Researcher: The target is a VapC family toxin of a type II toxin-antitoxin system from Chloroflexota: MNYLLDTCVINELISTHPNPDVIGFVDSLEQEEIYLSVITVGEITKGIHLLPNSERKRQLETWLRDAFLARFDGHILPLDTKVFMRWGELSANLERLGLPPASAMDSLIAATALTHQMVLVTMHEDDFRNTQLEIVNPW

The starting nanobody is: QVQLQESGGGLVQAGGSLRLSCAASGNTYSVYPMGWYRQAPGKEREFVAAIYSKIVILYADSVKGRFTISRDNAKNTVYLQMNSLKPEDTAVYYCASRSQEYWGQGTQVTVSS

The predicted pose of the binder on its target:
Amino acid sequence: MNYLLDTCVINELISTHPNPDVIGFVDSLEQEEIYLSVITVGEITKGIHLLPNSERKRQLETWLRDAFLARFDGHILPLDTKVFMRWGELSANLERLGLPPASAMDSLIAATALTHQMVLVTMHEDDFRNTQLEIVNPW
Amino acid sequence: QVQLQESGGGLVQAGGSLRLSCAASGNTYSVYPMGWYRQAPGKEREFVAAIYSKIVILYADSVKGRFTISRDNAKNTVYLQMNSLKPEDTAVYYCASRSQEYWGQGTQVTVSS
């Protein structure tokens, strides 16, 4: 079973007091089963750059550059043509059903998970309710 | 309530290796994520390494490629494998929670040239 970790999972793992249930769930997965979207890379990068200047900010910047990308090499999924076509299908289906659109970032994460047949790991299952994704909320 | 105990320090020649251990007892959930810090004489305590989870591990630039942090959850123990030691690594090494609420007593590492 392959898992796509939403950004909130990574944010939890790097906090100073992370939820032990989230840690326990992620630690139960095999490393080859864990995937990220390029969206998550971008969102984590943005979050670190918004931190006040501090030793913690410098440690996270070094981690992002030197450890995070290397650990997930080959497991960071791009927003390619196939994902965007799936996004178009998902977006059209939601509109046809009269359902509110997900945010652009959330719908692209959903399209990524659907395209690659992955379980989405997130605390925000309500944001993905209408996407037919298999979702795990480890919180 | 929570106690952290380091072990494994000692005297080693440059280029050598040591493995430090930090055993946690009591309510151990409150000490994770855990890290290693060090303090050389006349210097401030500095970050060495931290382990948040199996996929999130941080190192100071000065130790990357030489030091490896790991965790044995069954034993509530965090390890620091230190290879290719240099005289600049001479310090008292402390394990601590990343919140820095809980600290061990420290273990001396001395690297001779």
């Amino acid at each position: 079973m392959n898992y796509l970790l939403d950004t909130c999972v990574i944010n939890e793992l790097i906090s100073t007091h992370p939820n032990p249930d989230v840690i326990g769930f992620v630690d139960s997965l095999e490393q080859e089963e864990i995937y990220l979207s390029v969206i998550t890379v971008g969102e984590i990068t943005k979050g670190i750059h918004l931190l006040p200047n501090s030793e913690r900010k410098r440690q996270l910047e070094t981690w992002l550059r030197d450890a995070f990308l290397a650990r997930f090499d080959g497991h960071i999924l791009p927003l390619d043509t196939k994902v965007f076509m799936r996004w178009g299908e998902l977006s059209a289906n939601l509109e046809r059903l009269g359902l509110p659109p997900a945010s652009a970032m959330d719908s692209l994460i959903a399209a990524t998970a659907l395209t690659h047949q992955m379980v989405l790991v997130t605390m925000h299952e309500d944001d993905f309710r209408n996407t037919q994704l298999e979702i795990v909320n480890p919180w | 309530q929570v106690q952290l105990q380091e072990s494994g320090g000692g005297l080693v020649q440059a280029g050598g290796s040591l493995r430090l251990s930090c055993a946690a007892s009591g309510n151990t959930y409150s000490v994770y994520p855990m890290g290693w810090y060090r303090q050389a004489p006349g210097k401030e305590r500095e970050f060495v390494a931290a382990i948040y989870s199996k996929i999130v591990i941080l190192y100071a630039d000065s130790v990357k490629g030489r030091f490896t942090i790991s965790r044995d959850n069954a034993k509530n123990t965090v390890y620091l494998q230190m290879n290719s030691l240099k005289p600049e690594d001479t310090a008292v090494y402390y394990c601590a929670s990343r919140s820095q609420e809980y600290w061990g007593q420290g273990t001396q590492v001395t690297v001779s040239s």

Where does it sit?

Modeller: On a mostly helical surface. Its CDR2 lies against the target's hydrophobic Leu13, Ile14, Val26, Trp63 and Phe72, with the target's Asp27 and Arg71 alongside. CDR1 reaches the target's Pro18, CDR3 its Gln59, and the framework its Asp66. Numbering is sequential along each chain, not an antibody scheme. Every structure and binding outcome here is computed, not measured.

Researcher: Taking that nanobody as the reference, should V56I go into the affinity-maturation round?

Modeller: Optional; predicted binding seems unaffected. Either side chain at this CDR2 position touches the target's Leu13, Ile14 and Trp63, so the extra carbon fits without finding a new partner. The reference stays.

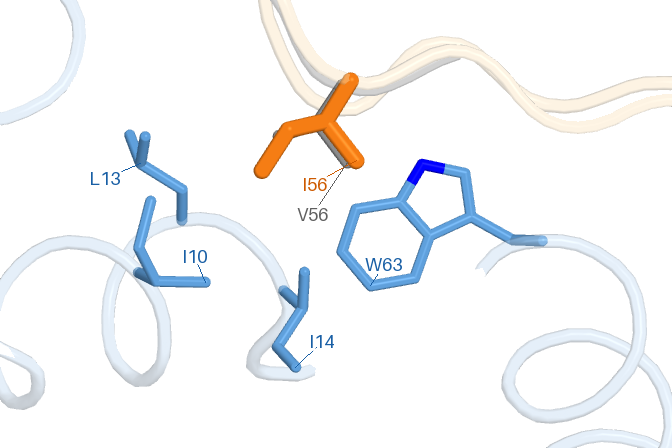
V56I beside the target's Ile10, Leu13, Ile14 and Trp63, with the old side chain gray, the new one orange and target residues blue. Dashes in these pictures mark polar contacts in a single prediction; the description keeps to bonds found in a majority of the models.

Researcher: Would swapping the reference for the S53V variant improve our hit?

Modeller: No, a large predicted setback, with no reliable pose. The binder's Ser53, in CDR2, only grazes the target's Leu13, Ile23 and Asp27. A branched side chain may crowd that spot or distort the loop.

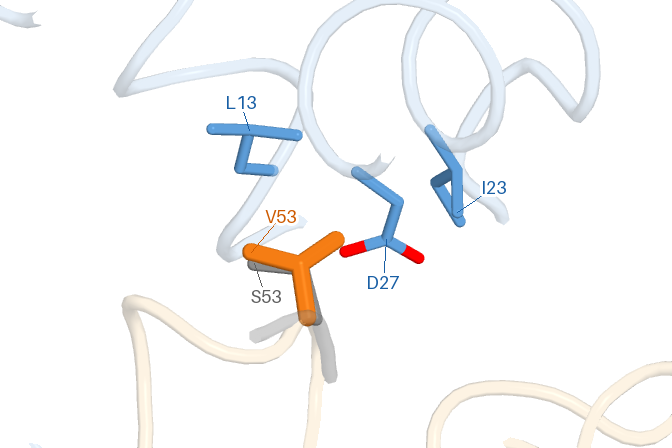
S53V near the target's Leu13, Ile23 and Asp27.

Researcher: Is Y29R an improvement or a regression in binding?

Modeller: A large predicted improvement, and the new reference. In CDR1, Tyr29 has no consistent partner, whereas arginine rests on the target's Pro20 and forms a salt bridge with its Asp21. A long, positive side chain plausibly suits that acidic edge. The binder also gains hydrogen bonds from Asp61 to the target's Thr62 and from Ser99 to the target's Thr16 backbone, while its Arg98 loses one to the target's Gln59.

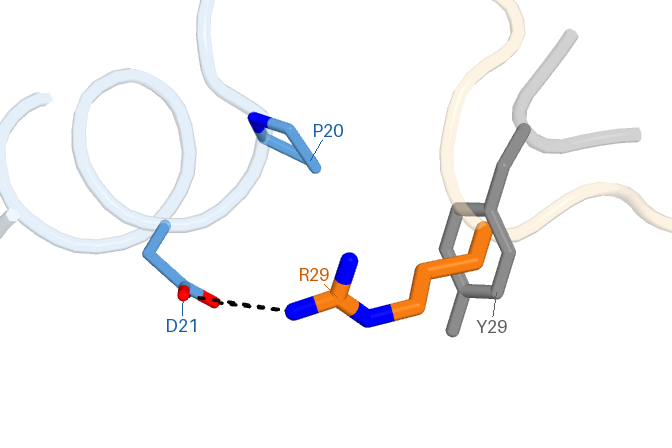
Y29R beside the target's Pro20 and Asp21.

Researcher: Should R29W with I55V go into maturation?

Modeller: No; the pair seems to undermine predicted binding badly, and the pose becomes uncertain. Tryptophan cannot make Arg29's salt bridge, and valine shortens the binder's Ile55, which nestles among the target's Leu13, Val26, Arg71 and Phe72. Either could be responsible.

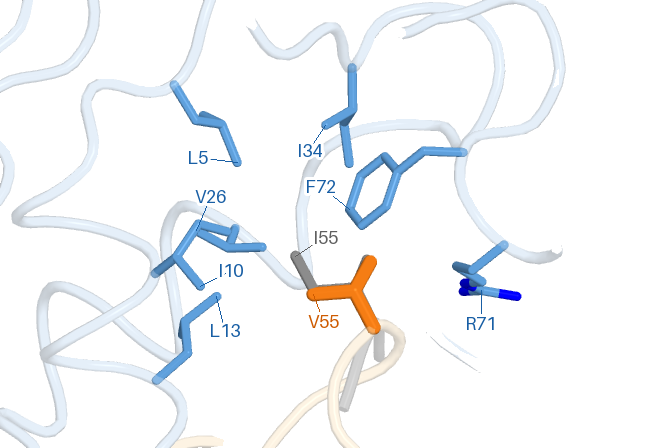
I55V among target residues including Leu13, Val26, Arg71 and Phe72.

Researcher: Would P33V with S53R give us a better hit?

Modeller: No, a large setback in the predictions, without a dependable pose. The binder gives up Pro33, a rigid CDR1 residue touching the target's Pro18, and again puts something larger at 53. Crowding is plausible, but the changes cannot be separated.

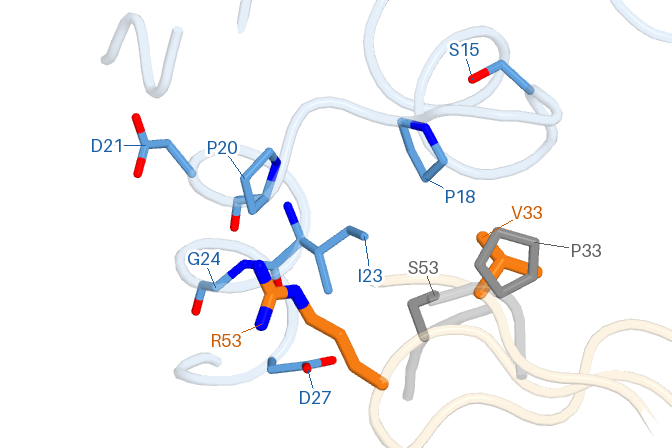
S53R and P33V laid onto the earlier design's pose, near the target's Pro18, Ile23 and Asp27.

Researcher: Is I55V with S99K an improvement or a regression?

Modeller: A large predicted regression, again with no settled pose. Lysine replaces the small CDR3 serine that hydrogen-bonds to the target's Thr16 backbone. Valine at 55 recurs, which suggests that the hydrophobic pocket needs isoleucine's reach, without proving it.

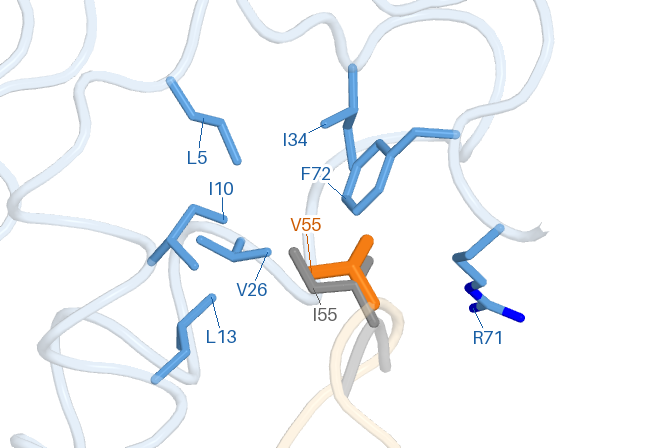
I55V with the target's Leu13, Val26, Ile34 and Phe72.

Researcher: Should R29L, S30T, Y52F and L58Y go forward together?

Modeller: No; expected binding falls sharply and no convincing pose emerges. In the reference, Arg29 and Ser30 touch the target's Pro20, Tyr52 covers its Leu13 and Ile14, and Leu58 meets its Gln59 and Trp63. Both CDR1 and CDR2 are altered, so no single change can be blamed.

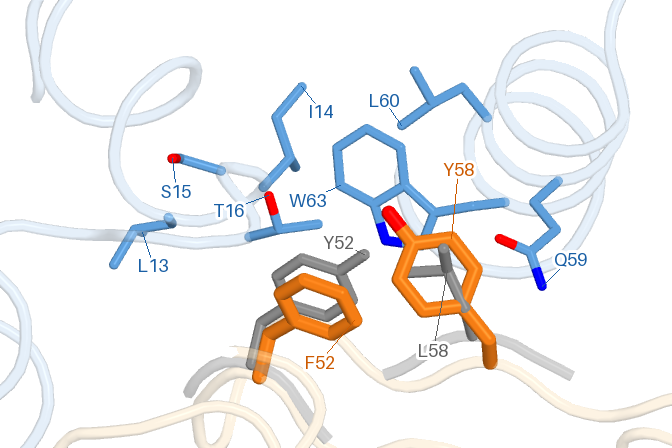
Y52F and L58Y near the target's Leu13, Ile14, Gln59 and Trp63.

Researcher: Would swapping in K54S with R98Y improve the hit?

Modeller: No, a large predicted setback. The binder's Lys54, in CDR2, lies along the target's Asp27 and bonds to the backbone of that residue and Leu29. Serine keeps the main-chain bonds to the target's Asp27 and Arg71 and adds a side-chain bond to Asp27, but loses lysine's reach and charge, which may matter. The binder's residue 98 trades contact with the target's His17 for a hydrogen bond to Gln59, and its Ser99 lets go of the target's Thr16.

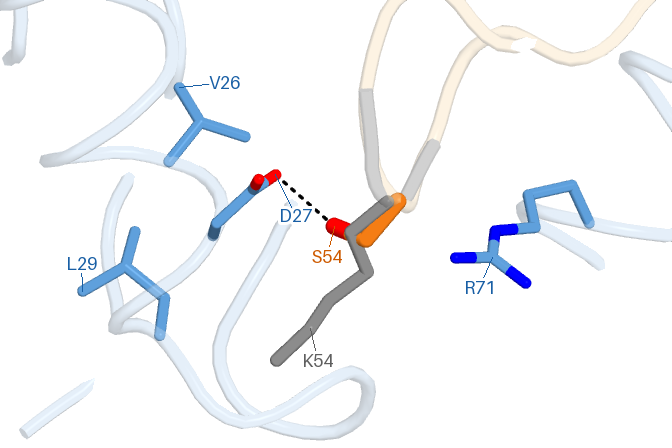
K54S beside the target's Val26, Asp27, Leu29 and Arg71.

Researcher: Is S30Y with Y52L an improvement or a regression?

Modeller: Neither; predicted binding is on par, so the reference stays. The binder's Tyr30 touches the target's Pro20 as serine does. Its Leu52 keeps the target's Ile14 but releases Leu13, which its Ser53 now touches. An aromatic ring at 52 seems dispensable.

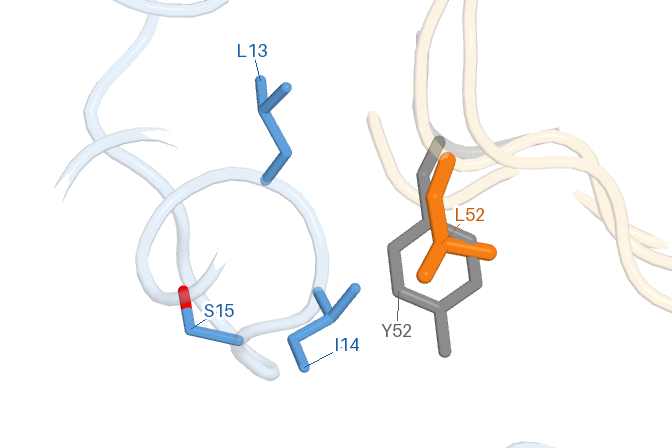
Y52L next to the target's Leu13, Ile14 and Ser15.

Researcher: Should Y52S with V56I go into maturation?

Modeller: Yes; the pair seems to boost predicted binding and becomes the reference. The binder's Ser52 hydrogen-bonds to the target's Leu13 backbone, while its Ile56 adds Leu13 to the Ile14 and Trp63 contacts valine makes here. Since V56I alone is neutral on the starting design, the two may complement each other. The gain comes despite the binder's Arg29 losing its salt bridge.

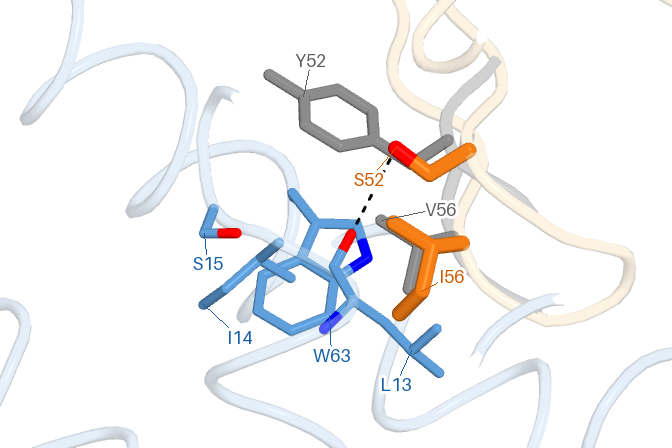
V56I and Y52S against the target's Leu13, Ile14 and Trp63.

Researcher: Would the V31T variant be a better hit?

Modeller: No, a large modelled setback. Neither residue at this CDR1 position holds a steady target contact. The binder's Glu101 loses a hydrogen bond to the target's His17, but Arg29 regains its salt bridge and Ser53 touches the target's Leu13. The contacts don't explain the drop.

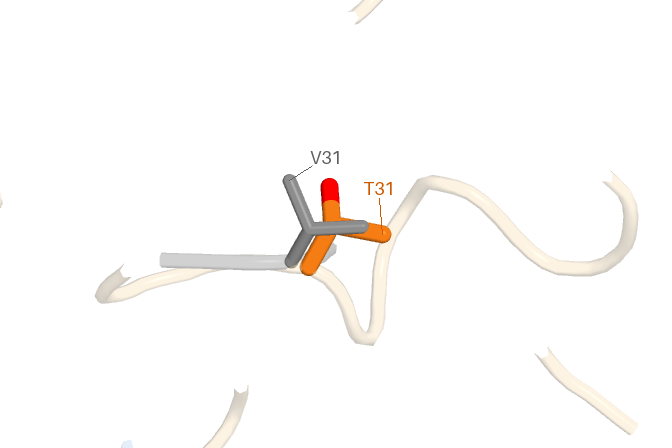
V31T, with no target residue close enough to be drawn.

Researcher: Are Y32L, P33K, S52Y and I55Y together an improvement or a regression?

Modeller: A large predicted regression, despite new contacts. The binder's Leu32 reaches the target's Pro20 and Ile23, Lys33 bonds to the backbone of its Leu13 and Ser15, and Tyr52 trades serine's hydrogen bond for contact with its Ile14. Tyr55, however, leaves the target's Leu13 and Phe72 for Gln31, Ile34 and Arg71, perhaps being too large for the pocket. The binder's Lys54, Arg98 and Glu101 also lose contacts.

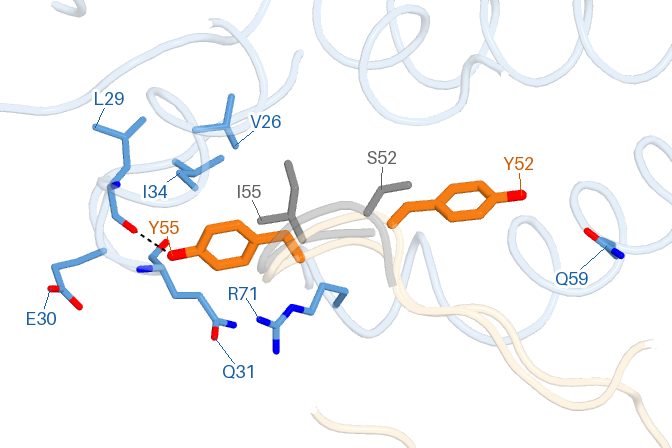
I55Y and S52Y with target residues including Val26, Gln31, Ile34 and Arg71.

Researcher: Should T28I, Y32L, S52L and R98Y go into maturation together?

Modeller: Yes; predicted binding improves, making this the reference. The binder's Tyr98 leaves the target's His17 to lie against its Thr16 and Arg56 and hydrogen-bond to its Gln59. A neutral ring may suit that positive neighbourhood, though R98Y also appears in the poor K54S variant. The binder's Leu52 swaps a hydrogen bond for contact with the target's Ile14, while Ile28 and Leu32 make little or no contact. Arg29's salt bridge returns as some other polar contacts go. The credit belongs to the set.

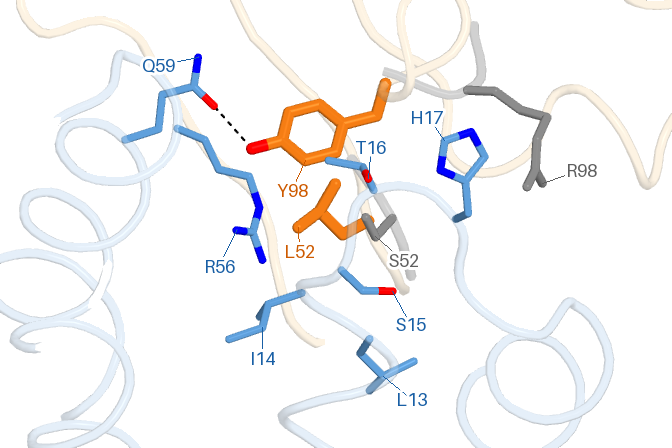
R98Y and S52L near the target's Ile14, Thr16, Arg56 and Gln59.

Researcher: Would L32R, I55V, L58W and Y98L together improve our hit?

Modeller: No, a large predicted setback, with no trustworthy pose. The binder gains a charge near the target's Pro18 and Ile23, shortens Ile55, adds bulk where Leu58 meets the target's Leu60 and Trp63, and gives up Tyr98's hydroxyl. Any of these could contribute.

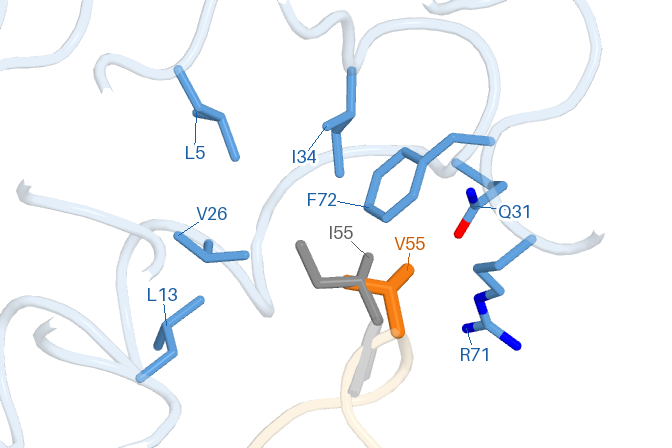
I55V laid onto the earlier design's pose, among the target's Leu13, Val26, Ile34 and Phe72.

Researcher: Is R29S an improvement or a regression?

Modeller: Neither; computed binding is about level, and arginine stays. Serine loses the salt bridge to the target's Asp21 and only brushes its Pro20, but the binder's Val31 picks up that proline and, with Pro33, the target's Ile23. This may compensate. It also suggests the large Y29R gain owes something to removing tyrosine.

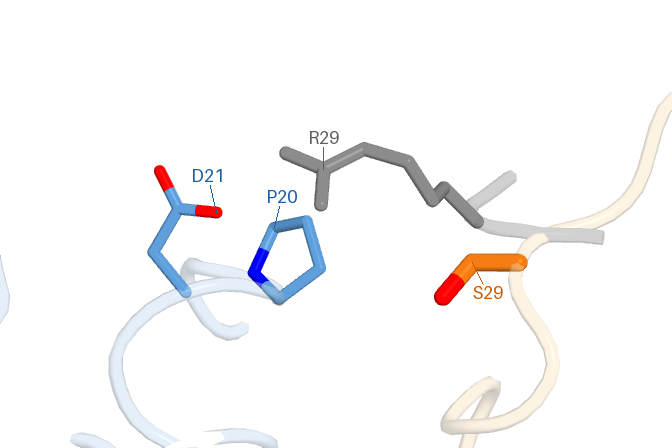
R29S beside the target's Pro20 and Asp21.

Researcher: Should I28T, P33A, I56V and Y98R go forward as a set?

Modeller: No; they seem to weaken predicted binding. The binder's Thr28 still has no partner, its Ala33 only skims the target's Pro18 and Ile23, and its Val56 loses the target's Ile10. Arg98 keeps the hydrogen bond to the target's Gln59 but sits near its Arg56. Thinner packing and charge repulsion may both contribute.

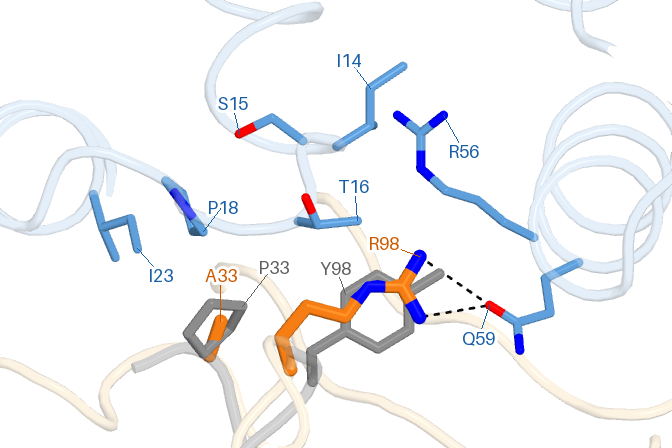
Y98R and P33A near the target's Thr16, Pro18, Arg56 and Gln59.

Researcher: Would swapping in L52M with Y98G improve the hit?

Modeller: No, a large predicted setback. The binder's Met52 loses the target's Ile14 and makes only glancing contacts. Glycine at 98 gives up the target's Arg56 and Gln59 and scarcely reaches its Thr16, while the binder's Arg29 also disengages. Lost packing at both changed positions is a plausible cause.

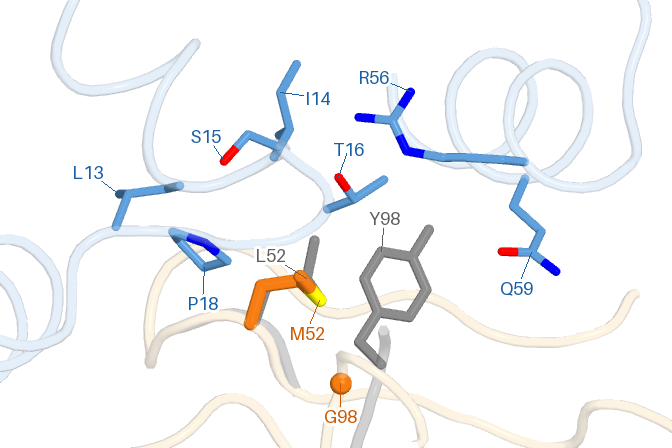
Y98G and L52M near the target's Ile14, Thr16, Arg56 and Gln59.

Researcher: Which design comes out best overall?

Modeller: The one carrying T28I, Y29R, Y32L, Y52L, V56I and R98Y, with a confidently modelled interface and far better predicted binding than the start: QVQLQESGGGLVQAGGSLRLSCAASGNIRSVLPMGWYRQAPGKEREFVAAILSKIIILYADSVKGRFTISRDNAKNTVYLQMNSLKPEDTAVYYCASYSQEYWGQGTQVTVSS

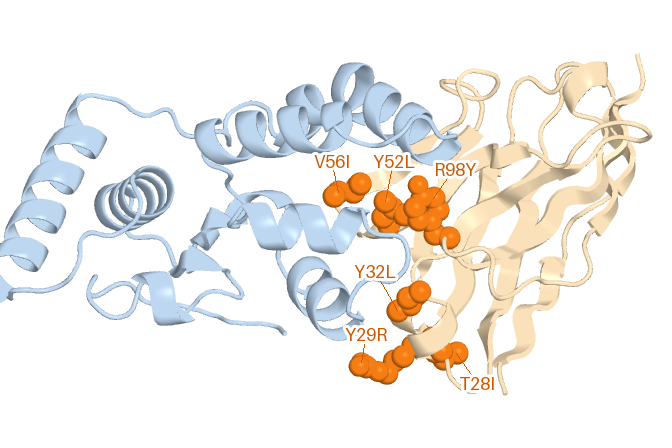
The final complex, with the target pale blue, the binder pale orange and side chains that differ from the start as orange spheres.

Researcher: What does this target want from a binder?

Modeller: The predictions favor an aliphatic CDR2 over its hydrophobic patch. The binder's Ile55 sits among the target's Leu13, Val26, Ile34 and Phe72, its Ile56 against Ile10, Leu13, Ile14 and Trp63, and its Leu58 against Leu60 and Trp63. Binder position 52 accommodates leucine, serine or tyrosine, while 53 looks best kept small.

Around that core, they favor the binder's Lys54 by the target's Asp27, Pro33 against its Pro18, and Tyr98 across its Thr16, Arg56 and Gln59. The framework's Lys64 pairs with the target's Asp66 but is never varied. Arginine suits binder position 29, though serine does about as well in the final design.

The clearest changes to avoid are S53V and V31T, each predicted to be very costly alone. Valine or tyrosine at 55, serine at 54, and any replacement of Pro33 appear only in poorer variants, but always alongside other changes, so those warnings are less certain.